Interviewer: The target is a plasmid pRiA4b ORF-3 family protein from Synergistota, and the binder is a nanobody.

Target sequence: MEGNLQIYAELEGIAPKIWRRFVAPSSITLDRLSDVIQIVMGWSGEHMHVFNINGKDYMDQPDDAPDAEEEGLFRLGSLVPFKGSEFTYTYDLGDNWVHRLKIEKTGMEDDEEWGGLFCVNGKGACPPDNIGGVPGFTDFRRAMGDRKDPKHEFFMDWYGGGFDPNAFELLEINITLLFFLRWSRDRYLPWWKD

Starting nanobody: EVQLVESGGGLVQAGGSLRLSCAASGSITNFDMIGWYRQAPGKQRVVVASIERNGDTYYSNSVKGRFTISRDNAKNTVYLQMNSLKPEDTAVYYCWLELSPHEFYWGQGTQVTVSS

Structure prediction before any mutation:
Amino acid sequence: MEGNLQIYAELEGIAPKIWRRFVAPSSITLDRLSDVIQIVMGWSGEHMHVFNINGKDYMDQPDDAPDAEEEGLFRLGSLVPFKGSEFTYTYDLGDNWVHRLKIEKTGMEDDEEWGGLFCVNGKGACPPDNIGGVPGFTDFRRAMGDRKDPKHEFFMDWYGGGFDPNAFELLEINITLLFFLRWSRDRYLPWWKD
Amino acid sequence: EVQLVESGGGLVQAGGSLRLSCAASGSITNFDMIGWYRQAPGKQRVVVASIERNGDTYYSNSVKGRFTISRDNAKNTVYLQMNSLKPEDTAVYYCWLELSPHEFYWGQGTQVTVSS
């Protein structure tokens, strides 16, 4: 549970790949990790999610899911302590946005400027919330990229403007993460053990 | 739309002080966050100081105790008082404003050069 983890995350089923690489404390609880994943990806946060780690589901308030654990009671480093460990995070149980995550490095010291929680790099714009999963996003990208597509006007109106499939706003992400520590103090467990 | 204009940069000897100003066009009465980041040549962009709506401040470890962020809401202006300047503080300093979630505005930058 010492130091920081470098974590690679990519959306399953999308090409070209949409991915992020970020650093988080190994002591991060899963409820906070869910928020971090949403921040680095660009998700709105309005949907349910689930982690699957070593065959076990972790969720927010799983009272209606007897086989799932309360995510706020578990720290990531205790569940996946090794370089090369993999797990999944699904955002929006209807649209089924599966993220495949991999621990790339362990035991990292804090960055002098960004501390223990920051995005390193990434590629590809987050799909819009409520677009209908991978199939809906495929239609969306095709239509938005071609003014002659039969659905172009529909999606332009629905989205409210143009979509840049390469958008990635690293500084905005890291500003948001920088203050997330403060916004997330009131949880089941503190950020760190005493 | 909000425009941000920085001023107060310049050349100063090590150990000296500068005060940067960031003036916003239009109203900024209810921003979520406003702050300063800097970029030296060939270096990554880093946040040096920020202030939230409720007045809470943040400082990077490299400037803590030397820099002070403040605001004057009546003038729609944010300040960065930079004391005990070091050559390592040489950079272009930019202000930014987050008016609401996902609504960021960026300044054009002001050069700060600390003696040599």

Where do they meet?

Designer: Mainly along a helical stretch of the target. Its Leu171, Glu172 and Ile175 meet the nanobody's framework and CDR3, while Leu178, Phe179 and Arg182 lie toward CDR1 and CDR2. Target loop residues Glu113 and Trp114 also touch the framework. Numbering is sequential along each chain, not an antibody scheme. All structures and binding effects here are a model's predictions, plausible but unmeasured.

Interviewer: What do the nanobody changes Y58W and F104Q do together?

Designer: Tyr58 in CDR2 rests against target Leu178 and Phe179, and Phe104 in CDR3 against target Glu172 and Ile175. The mutant is predicted to bind far worse than the start, with no reliable placement. Tryptophan may crowd its site, or glutamine may cover Ile175 poorly.

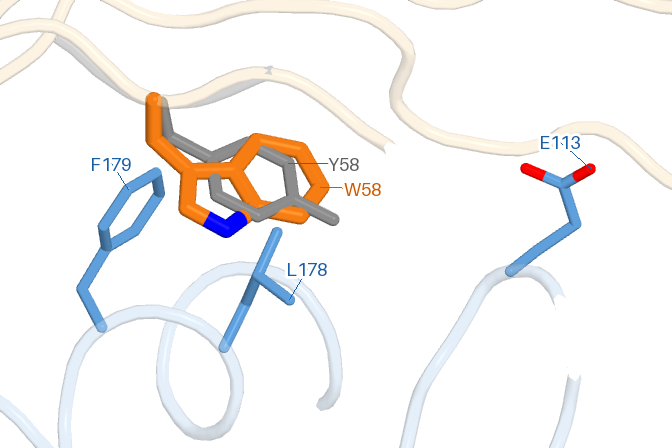
Y58W overlaid on the starting pose, with the old side chain gray, the new one orange, and target Glu113, Leu178 and Phe179 blue. Throughout, dashed lines are the polar contacts of just the one model drawn; the description keeps to bonds found in a majority of the models.

Interviewer: What about E98M?

Designer: Glu98 in CDR3 has no stable target contact. Predicted affinity increases, making this the current lead. Met98 lies against target Phe179, probably a better partner for a nonpolar side chain than for a charge. Nanobody Asp32 also reaches Phe179, Pro101 meets target Thr176, and Ser60 hydrogen-bonds to target Glu113.

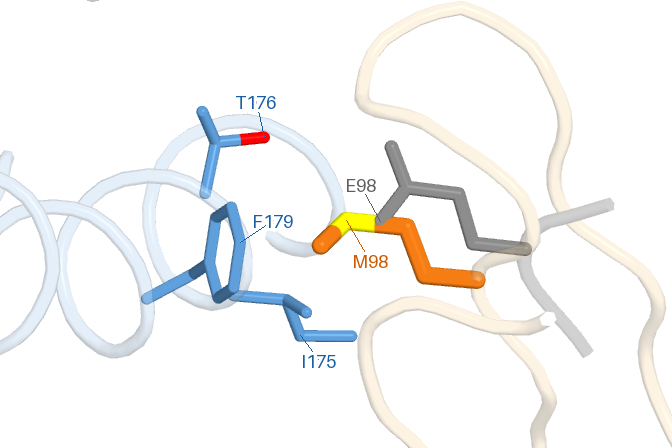
E98M with target Ile175, Thr176 and Phe179.

Interviewer: And adding E52K with F104E?

Designer: Glu52 in CDR2 touches target Phe179 and forms a salt bridge with Arg182, while Phe104 covers target Glu172 and Ile175. Predicted affinity decreases sharply, and no dependable pose emerges. Both changes put like charges together, so either could cause repulsion.

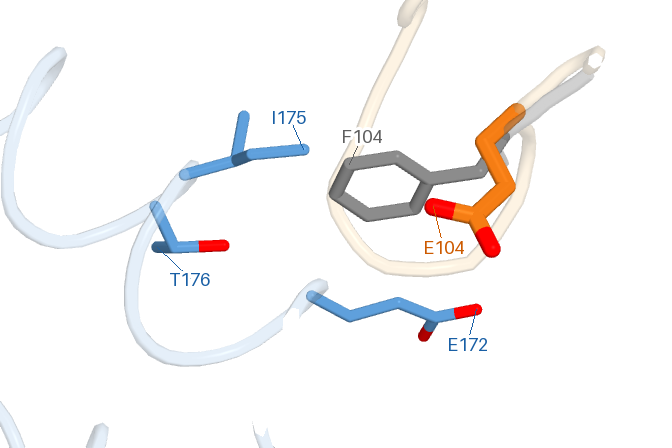
F104E overlaid on the current lead's pose, with target Glu172, Ile175 and Thr176.

Interviewer: How does M33A with Y58F fare?

Designer: Met33 in CDR1 touches target Leu178 and Phe179. Tyr58 touches Leu178 and hydrogen-bonds to the target backbone at Glu113. Predicted affinity is about unchanged, so neither change is kept. Ala33 retains Phe179 and Phe58 retains Leu178, while new contacts from nanobody Asp32 and Glu52 to target Trp183 may offset the losses.

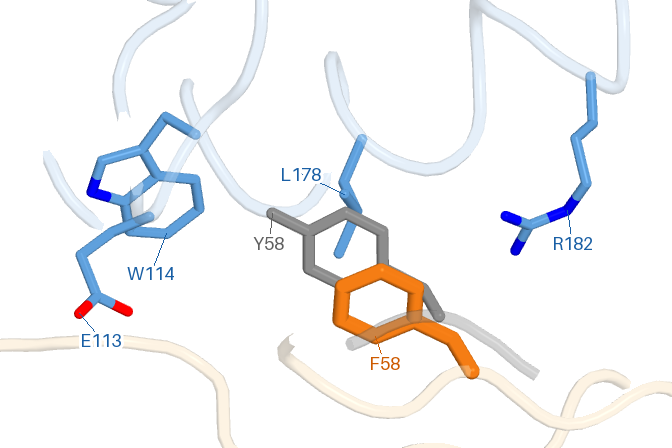
Y58F with target Glu113, Trp114, Leu178 and Arg182.

Interviewer: What happens with S50A and H102G?

Designer: Neither Ser50 in CDR2 nor His102 in CDR3 consistently touches the target. The mutant is predicted to bind better and becomes the current lead. The new residues make no steady contact either, so contacts don't explain the gain.

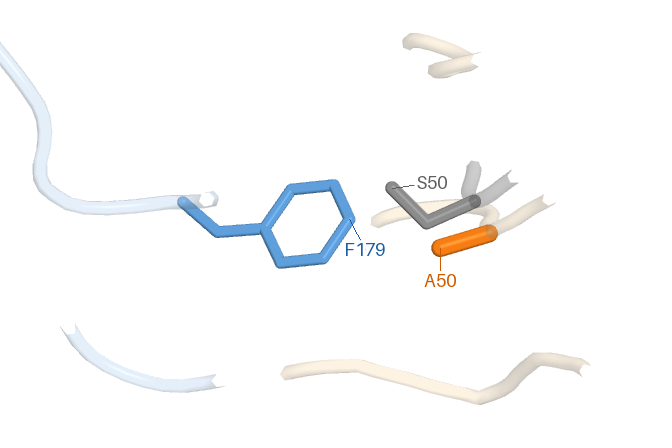
S50A with target Phe179.

Interviewer: And D32I with D56W?

Designer: In the current lead, Asp32 in CDR1 and Asp56 in CDR2 have no regular target partner. Predicted affinity increases, and both changes join the current lead. Ile32 meets target Trp183, and Trp56 lies against target Phe179 and Arg182. Nanobody Met33 and Met98 also reach Trp183, and Glu52 hydrogen-bonds to it, although two hydrogen bonds to target Glu113 disappear. Covering the aromatic patch with hydrophobic groups probably helps, but neither change can be credited alone.

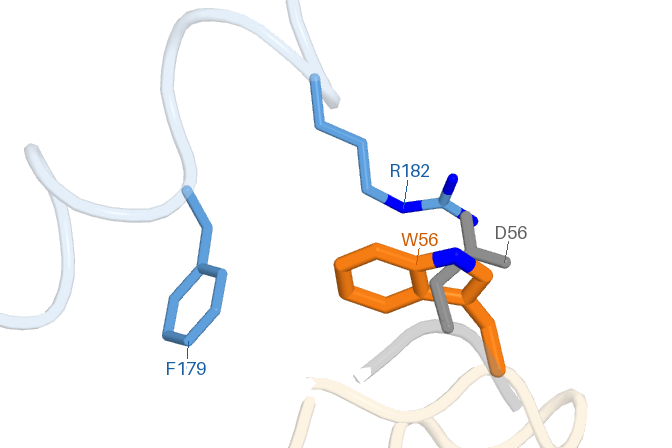
D56W with target Phe179 and Arg182.

Interviewer: What do A50S and Y58F give?

Designer: Ala50 now touches target Phe179, and Tyr58 touches both Leu178 and Phe179. This pair is predicted to bind worse. Both positions lose Phe179, and nanobody Ile32, Met33 and Glu52 let go of target Trp183. Adding one hydroxyl or removing the other may rearrange the packing.

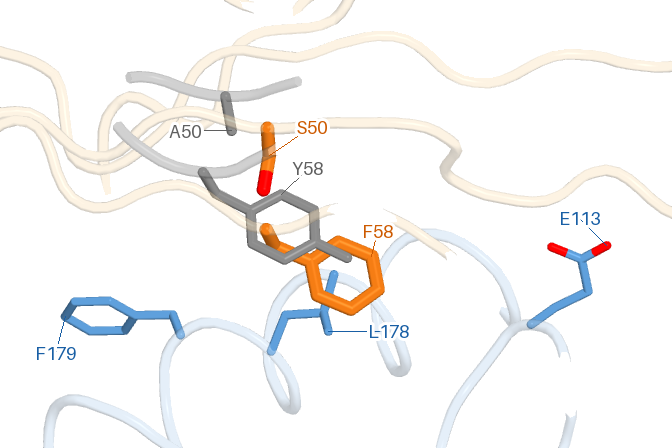
Y58F and A50S with target Glu113, Leu178 and Phe179.

Interviewer: How about N54D with P101Y?

Designer: Asn54 in CDR2 only grazes target Arg182, and Pro101 in CDR3 has no lasting contact. Predicted affinity holds about level, so the current lead stays. Tyr101 reaches target Trp183, while Asp54 still just brushes Arg182, perhaps too loosely for its charge to matter.

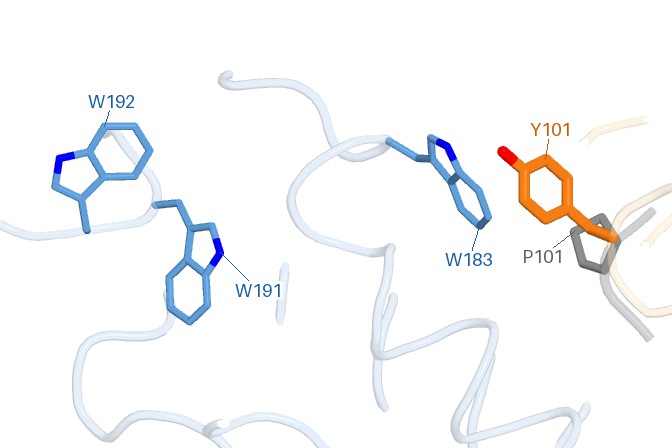
P101Y with target Trp183, Trp191 and Trp192.

Interviewer: And Y58A with F104A?

Designer: Tyr58 covers target Leu178 and Phe179, and Phe104 covers target Glu172 and Ile175. The mutant is predicted to bind much worse and has no convincing pose. Methyl groups presumably cannot fill the space the rings leave.

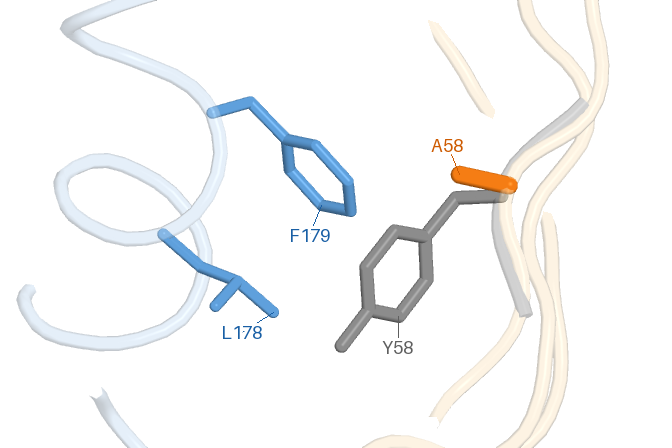
Y58A overlaid on the current lead's pose, with target Leu178 and Phe179.

Interviewer: What comes of M98G with F104M?

Designer: Met98 sits against target Trp183, and Phe104 against target Glu172 and Ile175. There is a large decrease in predicted affinity. Gly98 makes no steady contact, and Met104 keeps only Ile175. Lost packing or a floppier CDR3 could be responsible.

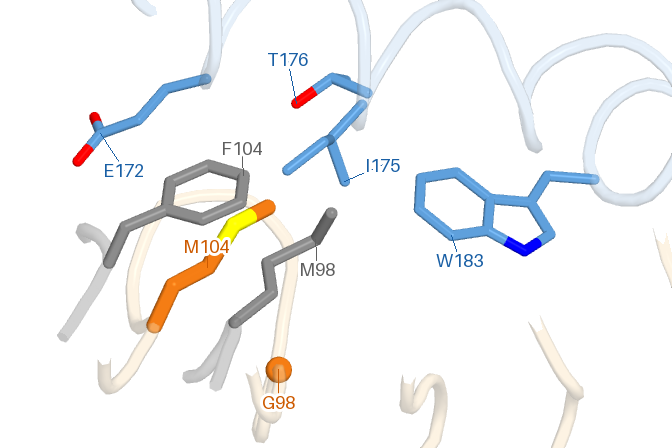
F104M and M98G with target Glu172, Ile175, Thr176 and Trp183.

Interviewer: And M33I with F104L?

Designer: Met33 touches target Phe179 and Trp183, while Phe104 again has Glu172 and Ile175. Predicted affinity decreases greatly. Yet Ile33 and Leu104 keep the same partners, so the contacts don't account for it. Shape may matter, since branched side chains replace a flexible chain and a flat ring.

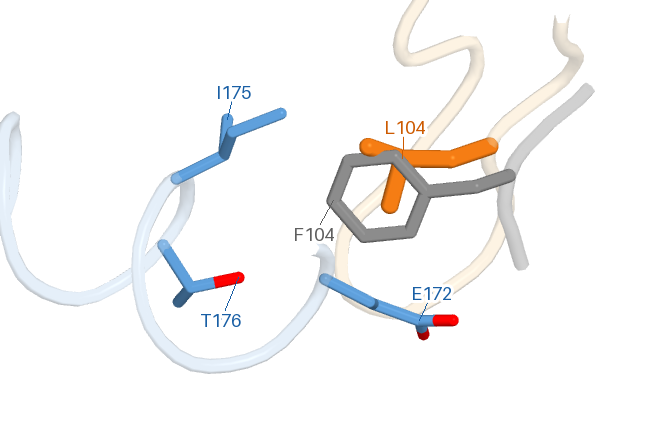
F104L with target Glu172, Ile175 and Thr176.

Interviewer: What does Y58I do alone?

Designer: It replaces the ring lying on target Leu178 and Phe179, and the mutant is predicted to bind worse. Ile58 meets target Arg182 instead, while nanobody Ile32, Met33 and Glu52 lose target Trp183. Tyrosine may help hold those neighbours in position.

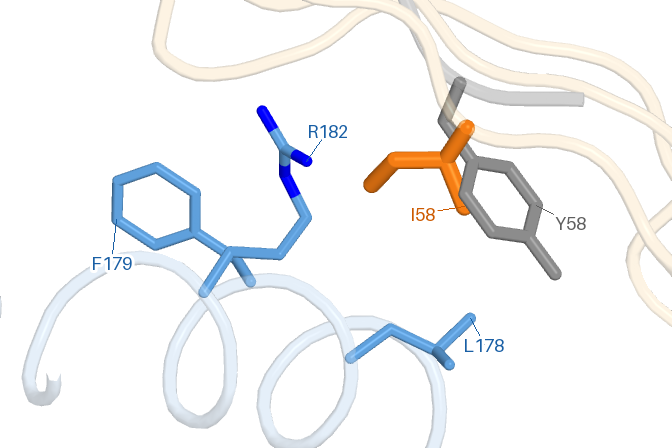
Y58I with target Leu178, Phe179 and Arg182.

Interviewer: And A50L?

Designer: Ala50 puts its methyl against target Phe179. With leucine, predicted affinity decreases steeply, and the nanobody cannot be placed with confidence. There is probably no room for the larger side chain.

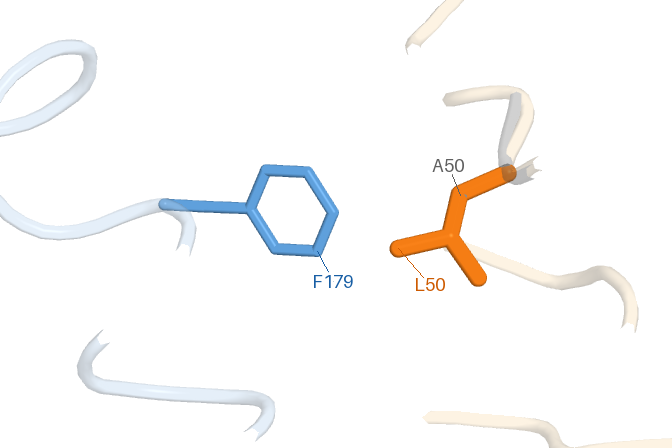
A50L overlaid on the current lead's pose, with target Phe179.

Interviewer: How does Y58L compare with the current lead?

Designer: Tyr58 spans target Leu178 and Phe179, and the leucine version is predicted to bind worse. Leu58 scarcely reaches Leu178, and the same Trp183 contacts vanish as with isoleucine. Hydrophobicity alone seems insufficient here.

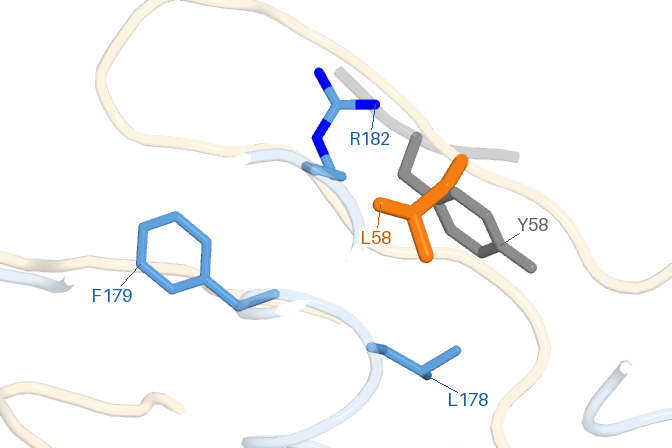
Y58L with target Leu178, Phe179 and Arg182.

Interviewer: What about R53Y with Y58S?

Designer: Arg53 in CDR2 has no stable target partner, while Tyr58 has Leu178 and Phe179. Predicted affinity decreases. The nanobody shifts, with Tyr53 skimming Phe179 and Ser58 touching Leu178 and hydrogen-bonding to target Arg182. That apparently fails to make up for the missing ring and for Ile32 and Met33 leaving target Trp183.

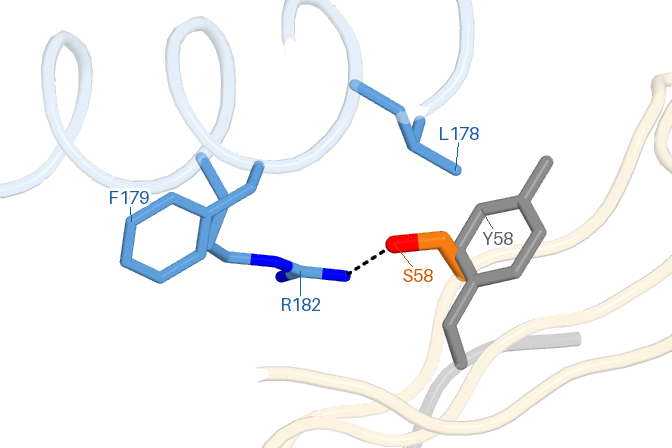
Y58S with target Leu178, Phe179 and Arg182.

Interviewer: And A50G?

Designer: This removes the methyl touching target Phe179. The mutant is predicted to bind about equally well and is not kept. Gly50 has no steady contact, while nanobody Ile32 picks up target Trp192 and Met98 picks up target Thr176. Smallness may matter more here than the methyl itself.

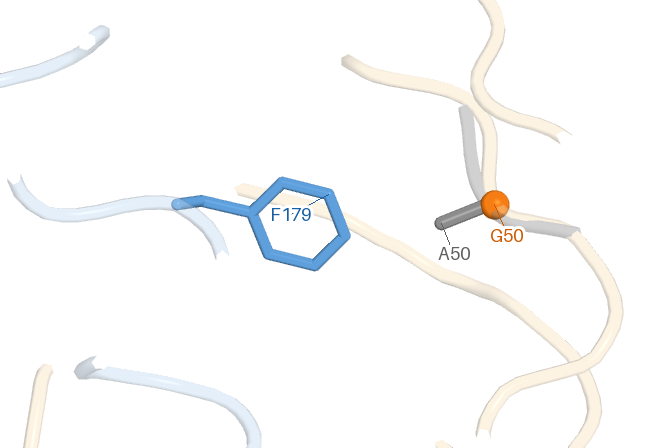
A50G with target Phe179.

Interviewer: What does M33A do by itself?

Designer: Met33 lies across target Phe179 and Trp183. Shortening it decreases predicted affinity. Ala33 keeps only Phe179, and nanobody Ile32 and Met98 lose Trp183 too. The same change is tolerated alongside Y58F in the earlier design, perhaps because Met33 does not yet reach Trp183 there.

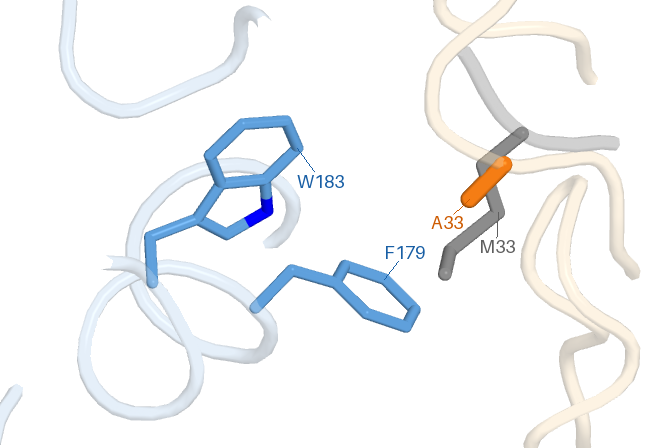
M33A with target Phe179 and Trp183.

Interviewer: Which design comes out best overall?

Designer: The one carrying D32I, S50A, D56W, E98M and H102G. It is predicted to bind far better than the start, with a confidently modelled interface.

Final sequence: EVQLVESGGGLVQAGGSLRLSCAASGSITNFIMIGWYRQAPGKQRVVVAAIERNGWTYYSNSVKGRFTISRDNAKNTVYLQMNSLKPEDTAVYYCWLMLSPGEFYWGQGTQVTVSS

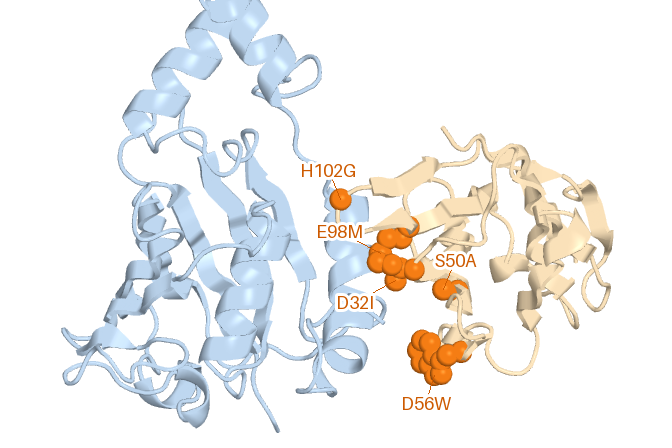
The final complex, with the target pale blue, the nanobody pale orange, and side chains that differ from the start as orange spheres.

Interviewer: So what does this target want from a binder?

Designer: The predictions favor hydrophobic cover along its helical site. At one end, nanobody Tyr37, Arg45, Val47, Trp96, Phe104 and Trp106 surround target Leu171 and Ile175. Phenylalanine looks safest at 104, since every mutant replacing it is predicted to bind far worse, though each carries a second change.

At the other end, they favor nonpolar Ile32, Met33 and Met98 around target Trp183, aromatic Trp56 and Tyr58 on target Phe179, and acidic Glu52 pairing with target Arg182. Position 50 suits alanine or glycine. They argue against bulk at 50, aliphatic substitutes for Tyr58, shortening Met33 once it reaches Trp183, and probably like charges facing target Glu172 or Arg182.